# Side-chain recognition between a minibinder and an ArsR family regulator

A surface that mixes hydroxyl and amide groups with arginines and exposed hydrocarbon asks a partner to match hydrogen bonds, charge and shape all at once. Such a site, on an ArsR family transcriptional regulator from Bacillales, was the target for a helical minibinder of 94 residues. All structures and changes in binding were predicted by computation, and none was checked by experiment.

Target sequence: MKMEWTLKTDEELRESLRICQFDEGELERQAAFHKGLADPTRLKIVRLLGIAPMCLCELSSALEMPNSTLTHHLRLLERGEVIRSTRLGRNTVFQLTEKEVGEHV

Starting binder sequence: GMTLKEVMEEILRLIRTGEDEERAEELLEQAAEMAFDLFENGFTKENADAIYDFLEGDAEADYRFFMAAEDMGYSLDQIDGLMQAVKAFREANQ

Backbone model:
Amino acid sequence: MKMEWTLKTDEELRESLRICQFDEGELERQAAFHKGLADPTRLKIVRLLGIAPMCLCELSSALEMPNSTLTHHLRLLERGEVIRSTRLGRNTVFQLTEKEVGEHV
Amino acid sequence: GMTLKEVMEEILRLIRTGEDEERAEELLEQAAEMAFDLFENGFTKENADAIYDFLEGDAEADYRFFMAAEDMGYSLDQIDGLMQAVKAFREANQ
């Protein structure tokens, strides 16, 4: 396979930009999603939440992790919309969003 | 006014009872401002112990503190930095 490249005209470049249809908000959401998953510990959290929703204490216990370390990871996953939280009584419970990632976990 | 320790103890009571969510949120913001002021200006043993006991002693309190601080504009790295500084201060003053 041989790569062939020629210099594009301004019109061809404008058409390429039209085809991409960049959405700044969507690009930022996609970047945050991938950043949320770019850590082995966060992938473990995603795998656990793939089994069932879990509260802070359950995740802390399962991973043998200090609260502040766990919270840091959970906030990055939430920013990426990988997980969401719901308050049920006095507990915060986490679950995966519908943004399923396949091999990222 | 309330000391940082008193603020944090009241937050724990409110979180555990579920009694007054609005008051808990107000106190979480106050605690975050006080803690970051101490981070910038220097800890005392009492205040460092209060922050540590609050954040490491209750997972809900820790999570809610991070949320409140983040809503006030602190980055997750700044919030992690606070805990690291508290731990370092406590170790140096054992």

In the starting model, binder helix 4 lay across the site, with further contacts from helices 1, 2, 3 and 5. Each trial mutated the best binder so far, called the baseline, and was compared with it. Mutations were carried forward only where stated.

Trial 1. The mutation was E to R at position 60, in helix 4. The glutamate had rested against target L56, N91 and T92, hydrogen bonding to both the backbone and side chain of T92. The prediction placed the variant far below the baseline. No reliable complex emerged, probably because arginine is longer and cannot accept hydrogen bonds as a carboxylate does.

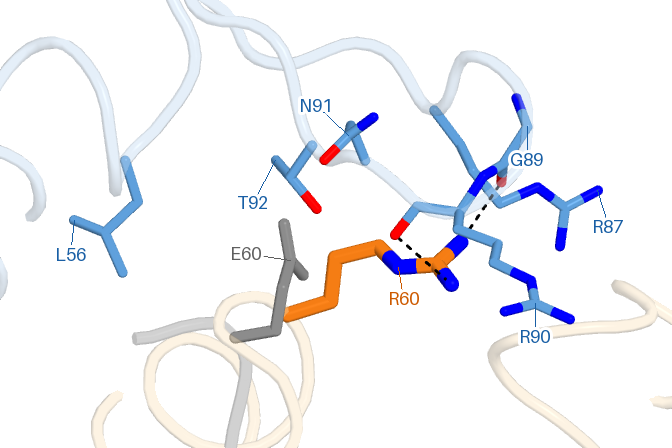
E to R at position 60, with the old side chain gray, the new one orange, and target residues including L56, R87 and T92 blue. Each close-up shows one of several predicted models, with close polar atoms joined by dashes; only those that persist from model to model count as bonds in the text.

Trial 2. D to Q at position 62, in helix 4, replaced an aspartate that touched target N67 and hydrogen bonded to T71. Predicted binding showed essentially no change from the baseline. Glutamine kept both contacts and reached the backbone of target S68, while binder E21 and Y63 gained packing. Binder L55 and E56 lost their hydrogen bonds to the target, however, so gains and losses may have cancelled.

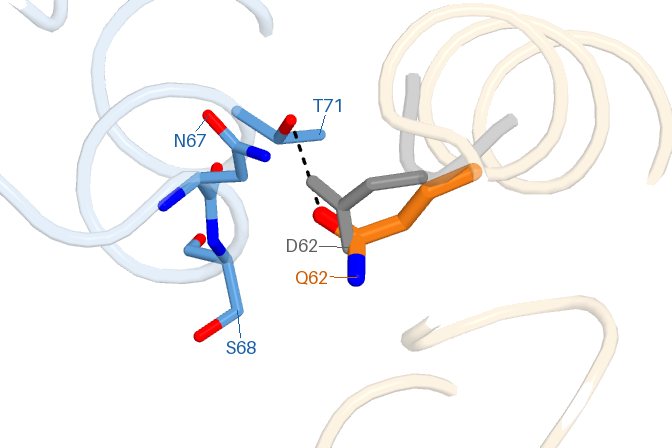
D to Q at position 62, beside target N67, S68 and T71.

Trial 3. E to F at position 70, in helix 4, exchanged a glutamate that formed salt bridges with target R75 and R79. Computed affinity was far lower than the baseline's. The binder could not be placed with confidence, suggesting that an uncharged ring was no substitute for those ion pairs.

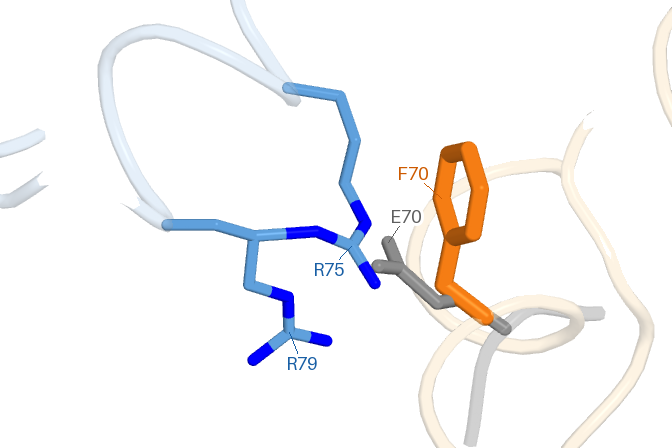
E to F at position 70, with target R75 and R79.

Trial 4. Y to D at position 63, in helix 4, replaced a tyrosine that lay against target L56, R75, T92 and F94 and hydrogen bonded to E78. Binding was expected to fall steeply from the baseline, and no dependable arrangement was found. Aspartate presumably left the nonpolar patch uncovered while bringing a like charge toward target E78.

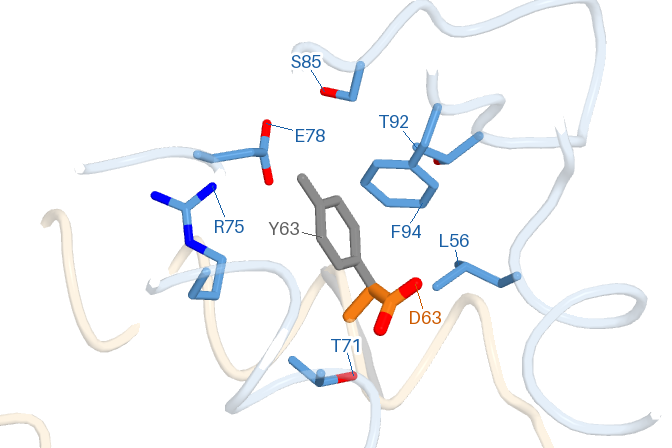
Y to D at position 63, laid onto the earlier design's pose among target L56, E78, T92 and F94.

Trial 5. E to Y at position 60 put an aromatic ring in place of the carboxylate bonded to target T92. The mutation was predicted to be strongly affinity-reducing, and the binder's placement became uncertain. Like arginine, tyrosine probably could not reproduce the compact pairing with backbone and hydroxyl.

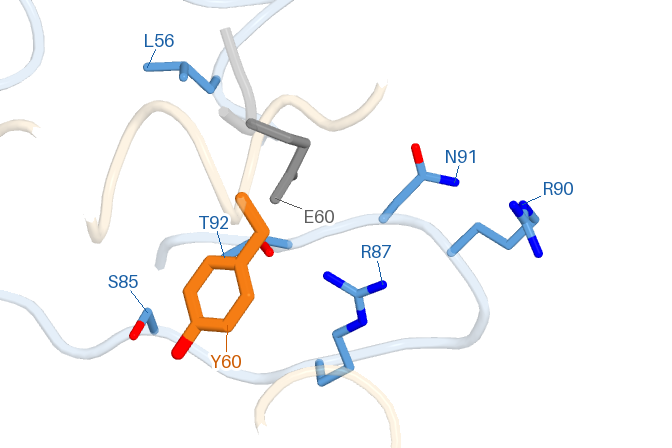
E to Y at position 60, near target L56, N91 and T92.

Trial 6. D to N at position 62 turned the carboxylate beside target N67 and T71 into an amide. With this mutation, the modelled complex appeared far more stable, and it became the baseline. Asparagine kept the old contacts and added a hydrogen bond to target S68. Since glutamine had not helped, the likely advantage was a neutral polar group short enough to leave neighbouring bonds intact.

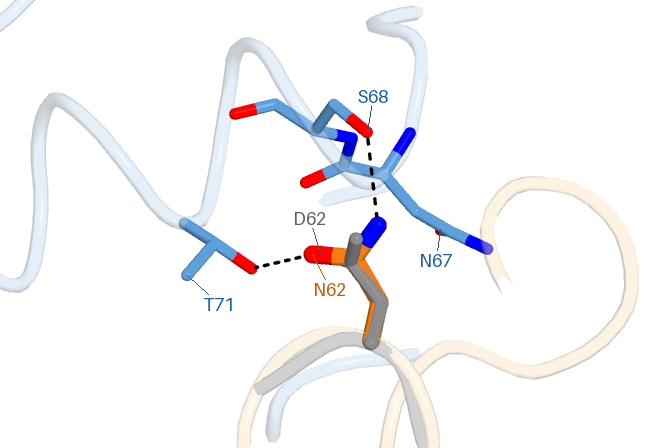
D to N at position 62, with target N67, S68 and T71.

Trial 7. L to I at position 76, in helix 5, moved the branch point of a side chain lying against target R75, L76 and R79. The calculation put the variant about level with the baseline. Isoleucine met the same residues and apparently served equally well, although binder F66 lost touch with target S68.

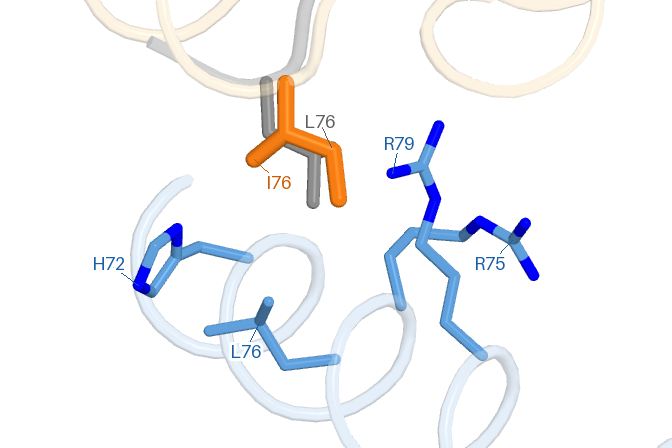
L to I at binder position 76, facing target R75, L76 and R79.

Trial 8. Y to T at position 63 was combined with M to W at position 67, both in helix 4. In this baseline the tyrosine covered target L56, T92 and F94 and hydrogen bonded to E78 and S85, while the methionine touched target R75. The predicted result was a large regression, with no well-defined complex. Loss of the tyrosine ring was a plausible cause, but the added bulk of tryptophan was not tested separately.

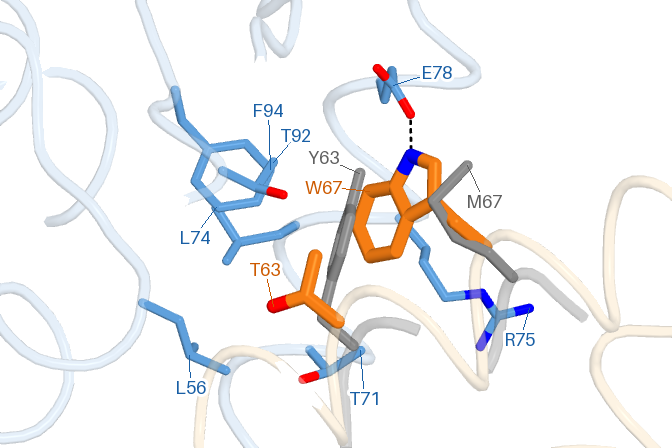
Y to T at position 63 and M to W at position 67, near target L56, R75, E78 and F94.

Trial 9. E to I at position 60 and Y to F at position 63 altered the residues that hydrogen bonded to target T92, E78 and S85. Predicted affinity was much lower than the baseline's, and no trustworthy binding geometry resulted. Nonpolar packing alone seemed insufficient here, though the two mutations' shares remained unknown.

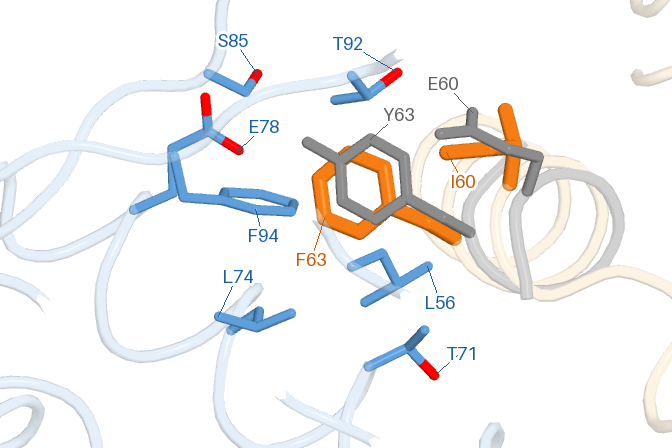
E to I at position 60 and Y to F at position 63, with target E78, S85, T92 and F94.

Trial 10. Y to A at position 63 and L to Q at position 76 changed the ring over target L56 and F94 and the leucine against target R75, L76 and R79. Binding was expected to decrease sharply relative to the baseline. The model gave no secure placement, perhaps because two nonpolar contacts were weakened together.

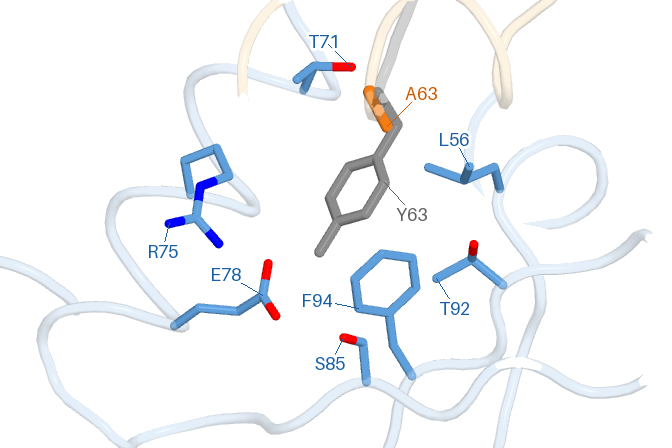
Y to A at position 63, superimposed on the earlier design's pose near target L56, E78 and F94.

Trial 11. F to L at position 39, in helix 2, concerned a residue with no persistent target contact. The mutation was computed to be roughly affinity-neutral. Leucine made no lasting contact either, consistent with a position outside the interface.

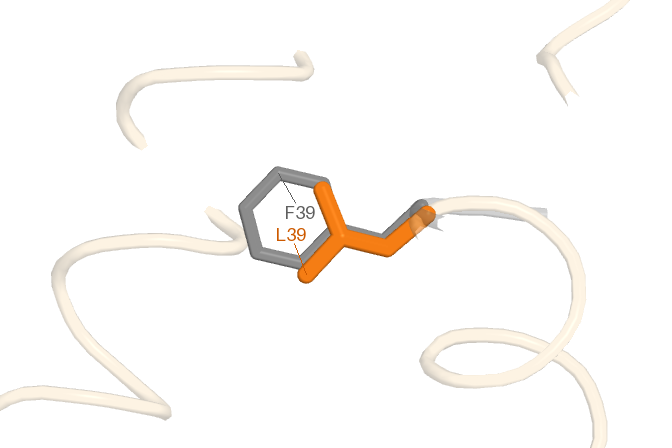
F to L at position 39, with no target residue near enough to draw.

Trial 12. E to H at position 56, in helix 3, replaced a glutamate hydrogen bonded to target N67 and S68. Carrying histidine, the modelled complex appeared much less stable than the baseline. The ring only grazed target N67, and bonds from binder R16 to target R90 and binder Y63 to target S85 disappeared. Glutamate may therefore have helped seat the wider interface.

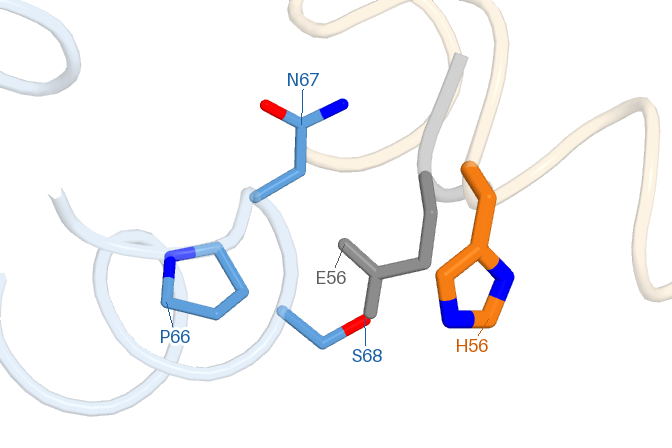
E to H at position 56, beside target P66, N67 and S68.

Trial 13. R to Y at position 64, in helix 4, accompanied L to W at position 76. The arginine had sat near the like charge of target R87, and the leucine against target R75, L76 and R79. The prediction ranked the pair far below the baseline. Tyrosine hydrogen bonded to target R87 and T92, while tryptophan lay on target H72 and R75, leaving L76 and R79. Binder E56 and Y63 each lost a hydrogen bond, suggesting that one or both rings disturbed the fit.

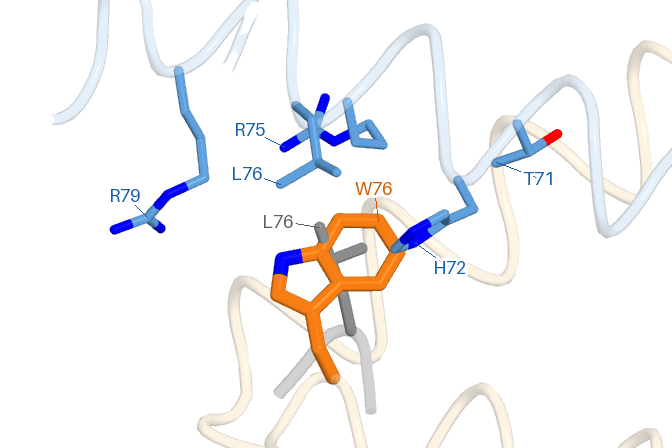
L to W at binder position 76, with target H72, R75, L76 and R79.

Trial 14. E to D at position 56 shortened the partner of target N67 and S68, and E to R at position 70 reversed the charge facing target R75 and R79. Computed binding showed a severe regression from the baseline, without a credible docked structure. Repulsion among arginines was a likely cause, although aspartate's shorter reach may have contributed.

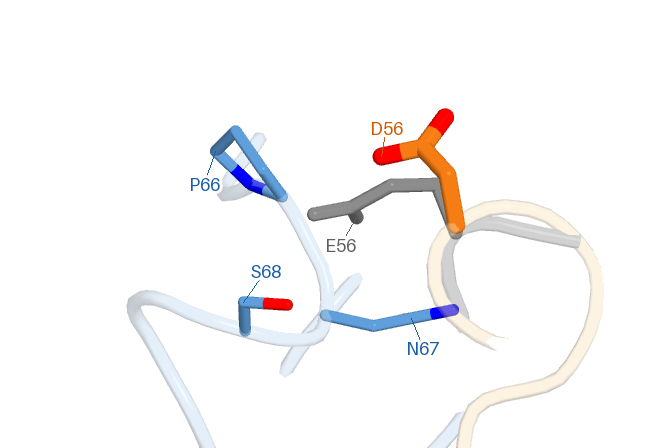
E to D at position 56, overlaid on the earlier design's pose beside target P66, N67 and S68.

Trial 15. A to E at position 59, in helix 4, replaced a methyl group resting on target L56. Predicted affinity was far lower than the baseline's, and the binding geometry was unresolved. A longer, charged side chain probably suited this close nonpolar contact poorly.

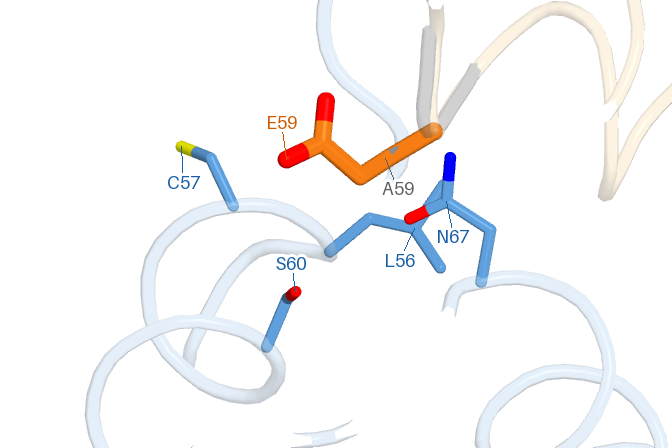
A to E at position 59, near target L56, C57 and N67.

Trial 16. N to S at position 62 came with M to V at position 83, in helix 5. The asparagine had touched target N67 and hydrogen bonded to S68 and T71, and the methionine had also met target S68. Binding was expected to increase, and both mutations entered the baseline. Serine retained the contacts with target N67 and T71, and valine that with S68. Binder Y63 gained packing against target T71, while binder F66 left target S68. Smaller side chains may have allowed closer seating, but neither could be credited alone.

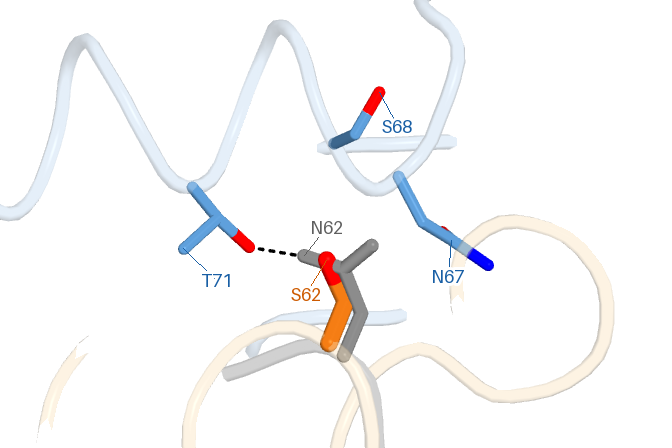
N to S at position 62, with target N67, S68 and T71.

Trial 17. A to Y at position 59 substituted a ring for the alanine against target L56. The mutation was predicted to be affinity-reducing. Tyrosine reached target C57 and N67 as well as L56, so the contacts alone did not explain the loss. Crowding would fit both this result and that of glutamate.

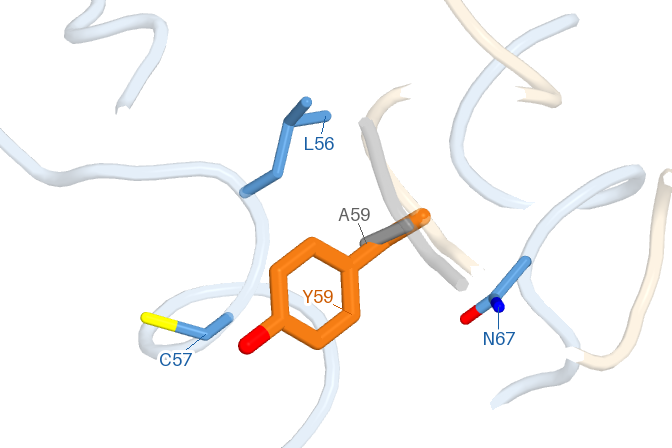
A to Y at position 59, beside target L56, C57 and N67.

The best design overall came from trial 16. It differed from the start by D to S at position 62 and M to V at position 83, and was predicted to bind far better, through a confidently modelled interface.

Final binder sequence: GMTLKEVMEEILRLIRTGEDEERAEELLEQAAEMAFDLFENGFTKENADAIYDFLEGDAEASYRFFMAAEDMGYSLDQIDGLVQAVKAFREANQ

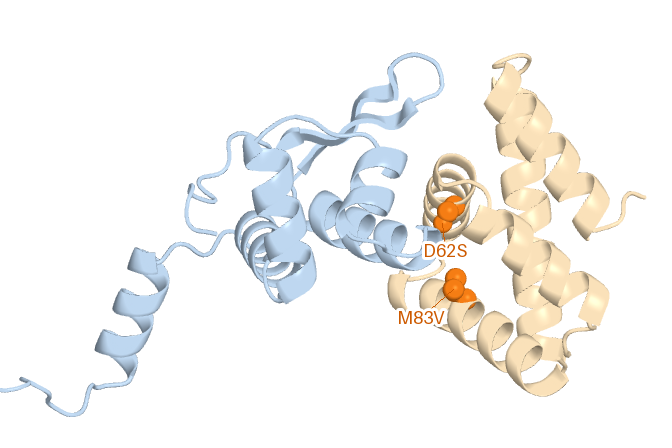
The whole final complex, with the target pale blue, the binder pale orange and side chains that differ from the start as orange spheres.

For this target, the predictions favored a binder anchored by helix 4. Binder E60 supplied a carboxylate for target T92, and binder E70 another for target R75 and R79. Binder Y63 offered a ring to target L56 and F94 and a hydroxyl to target E78 and S85. On the flanks, the models favored glutamate at binder position 56 for target N67 and S68, and leucine or isoleucine at binder position 76.

Elsewhere they favored compact side chains: alanine at binder position 59 and a short, neutral hydrogen-bonding residue at 62, either asparagine or, best of those tried, serine together with valine at 83. They disfavored bulk or negative charge at 59, large replacements for the glutamates at 56, 60 and 70, loss of the tyrosine at 63, and aromatic rings introduced together at 64 and 76.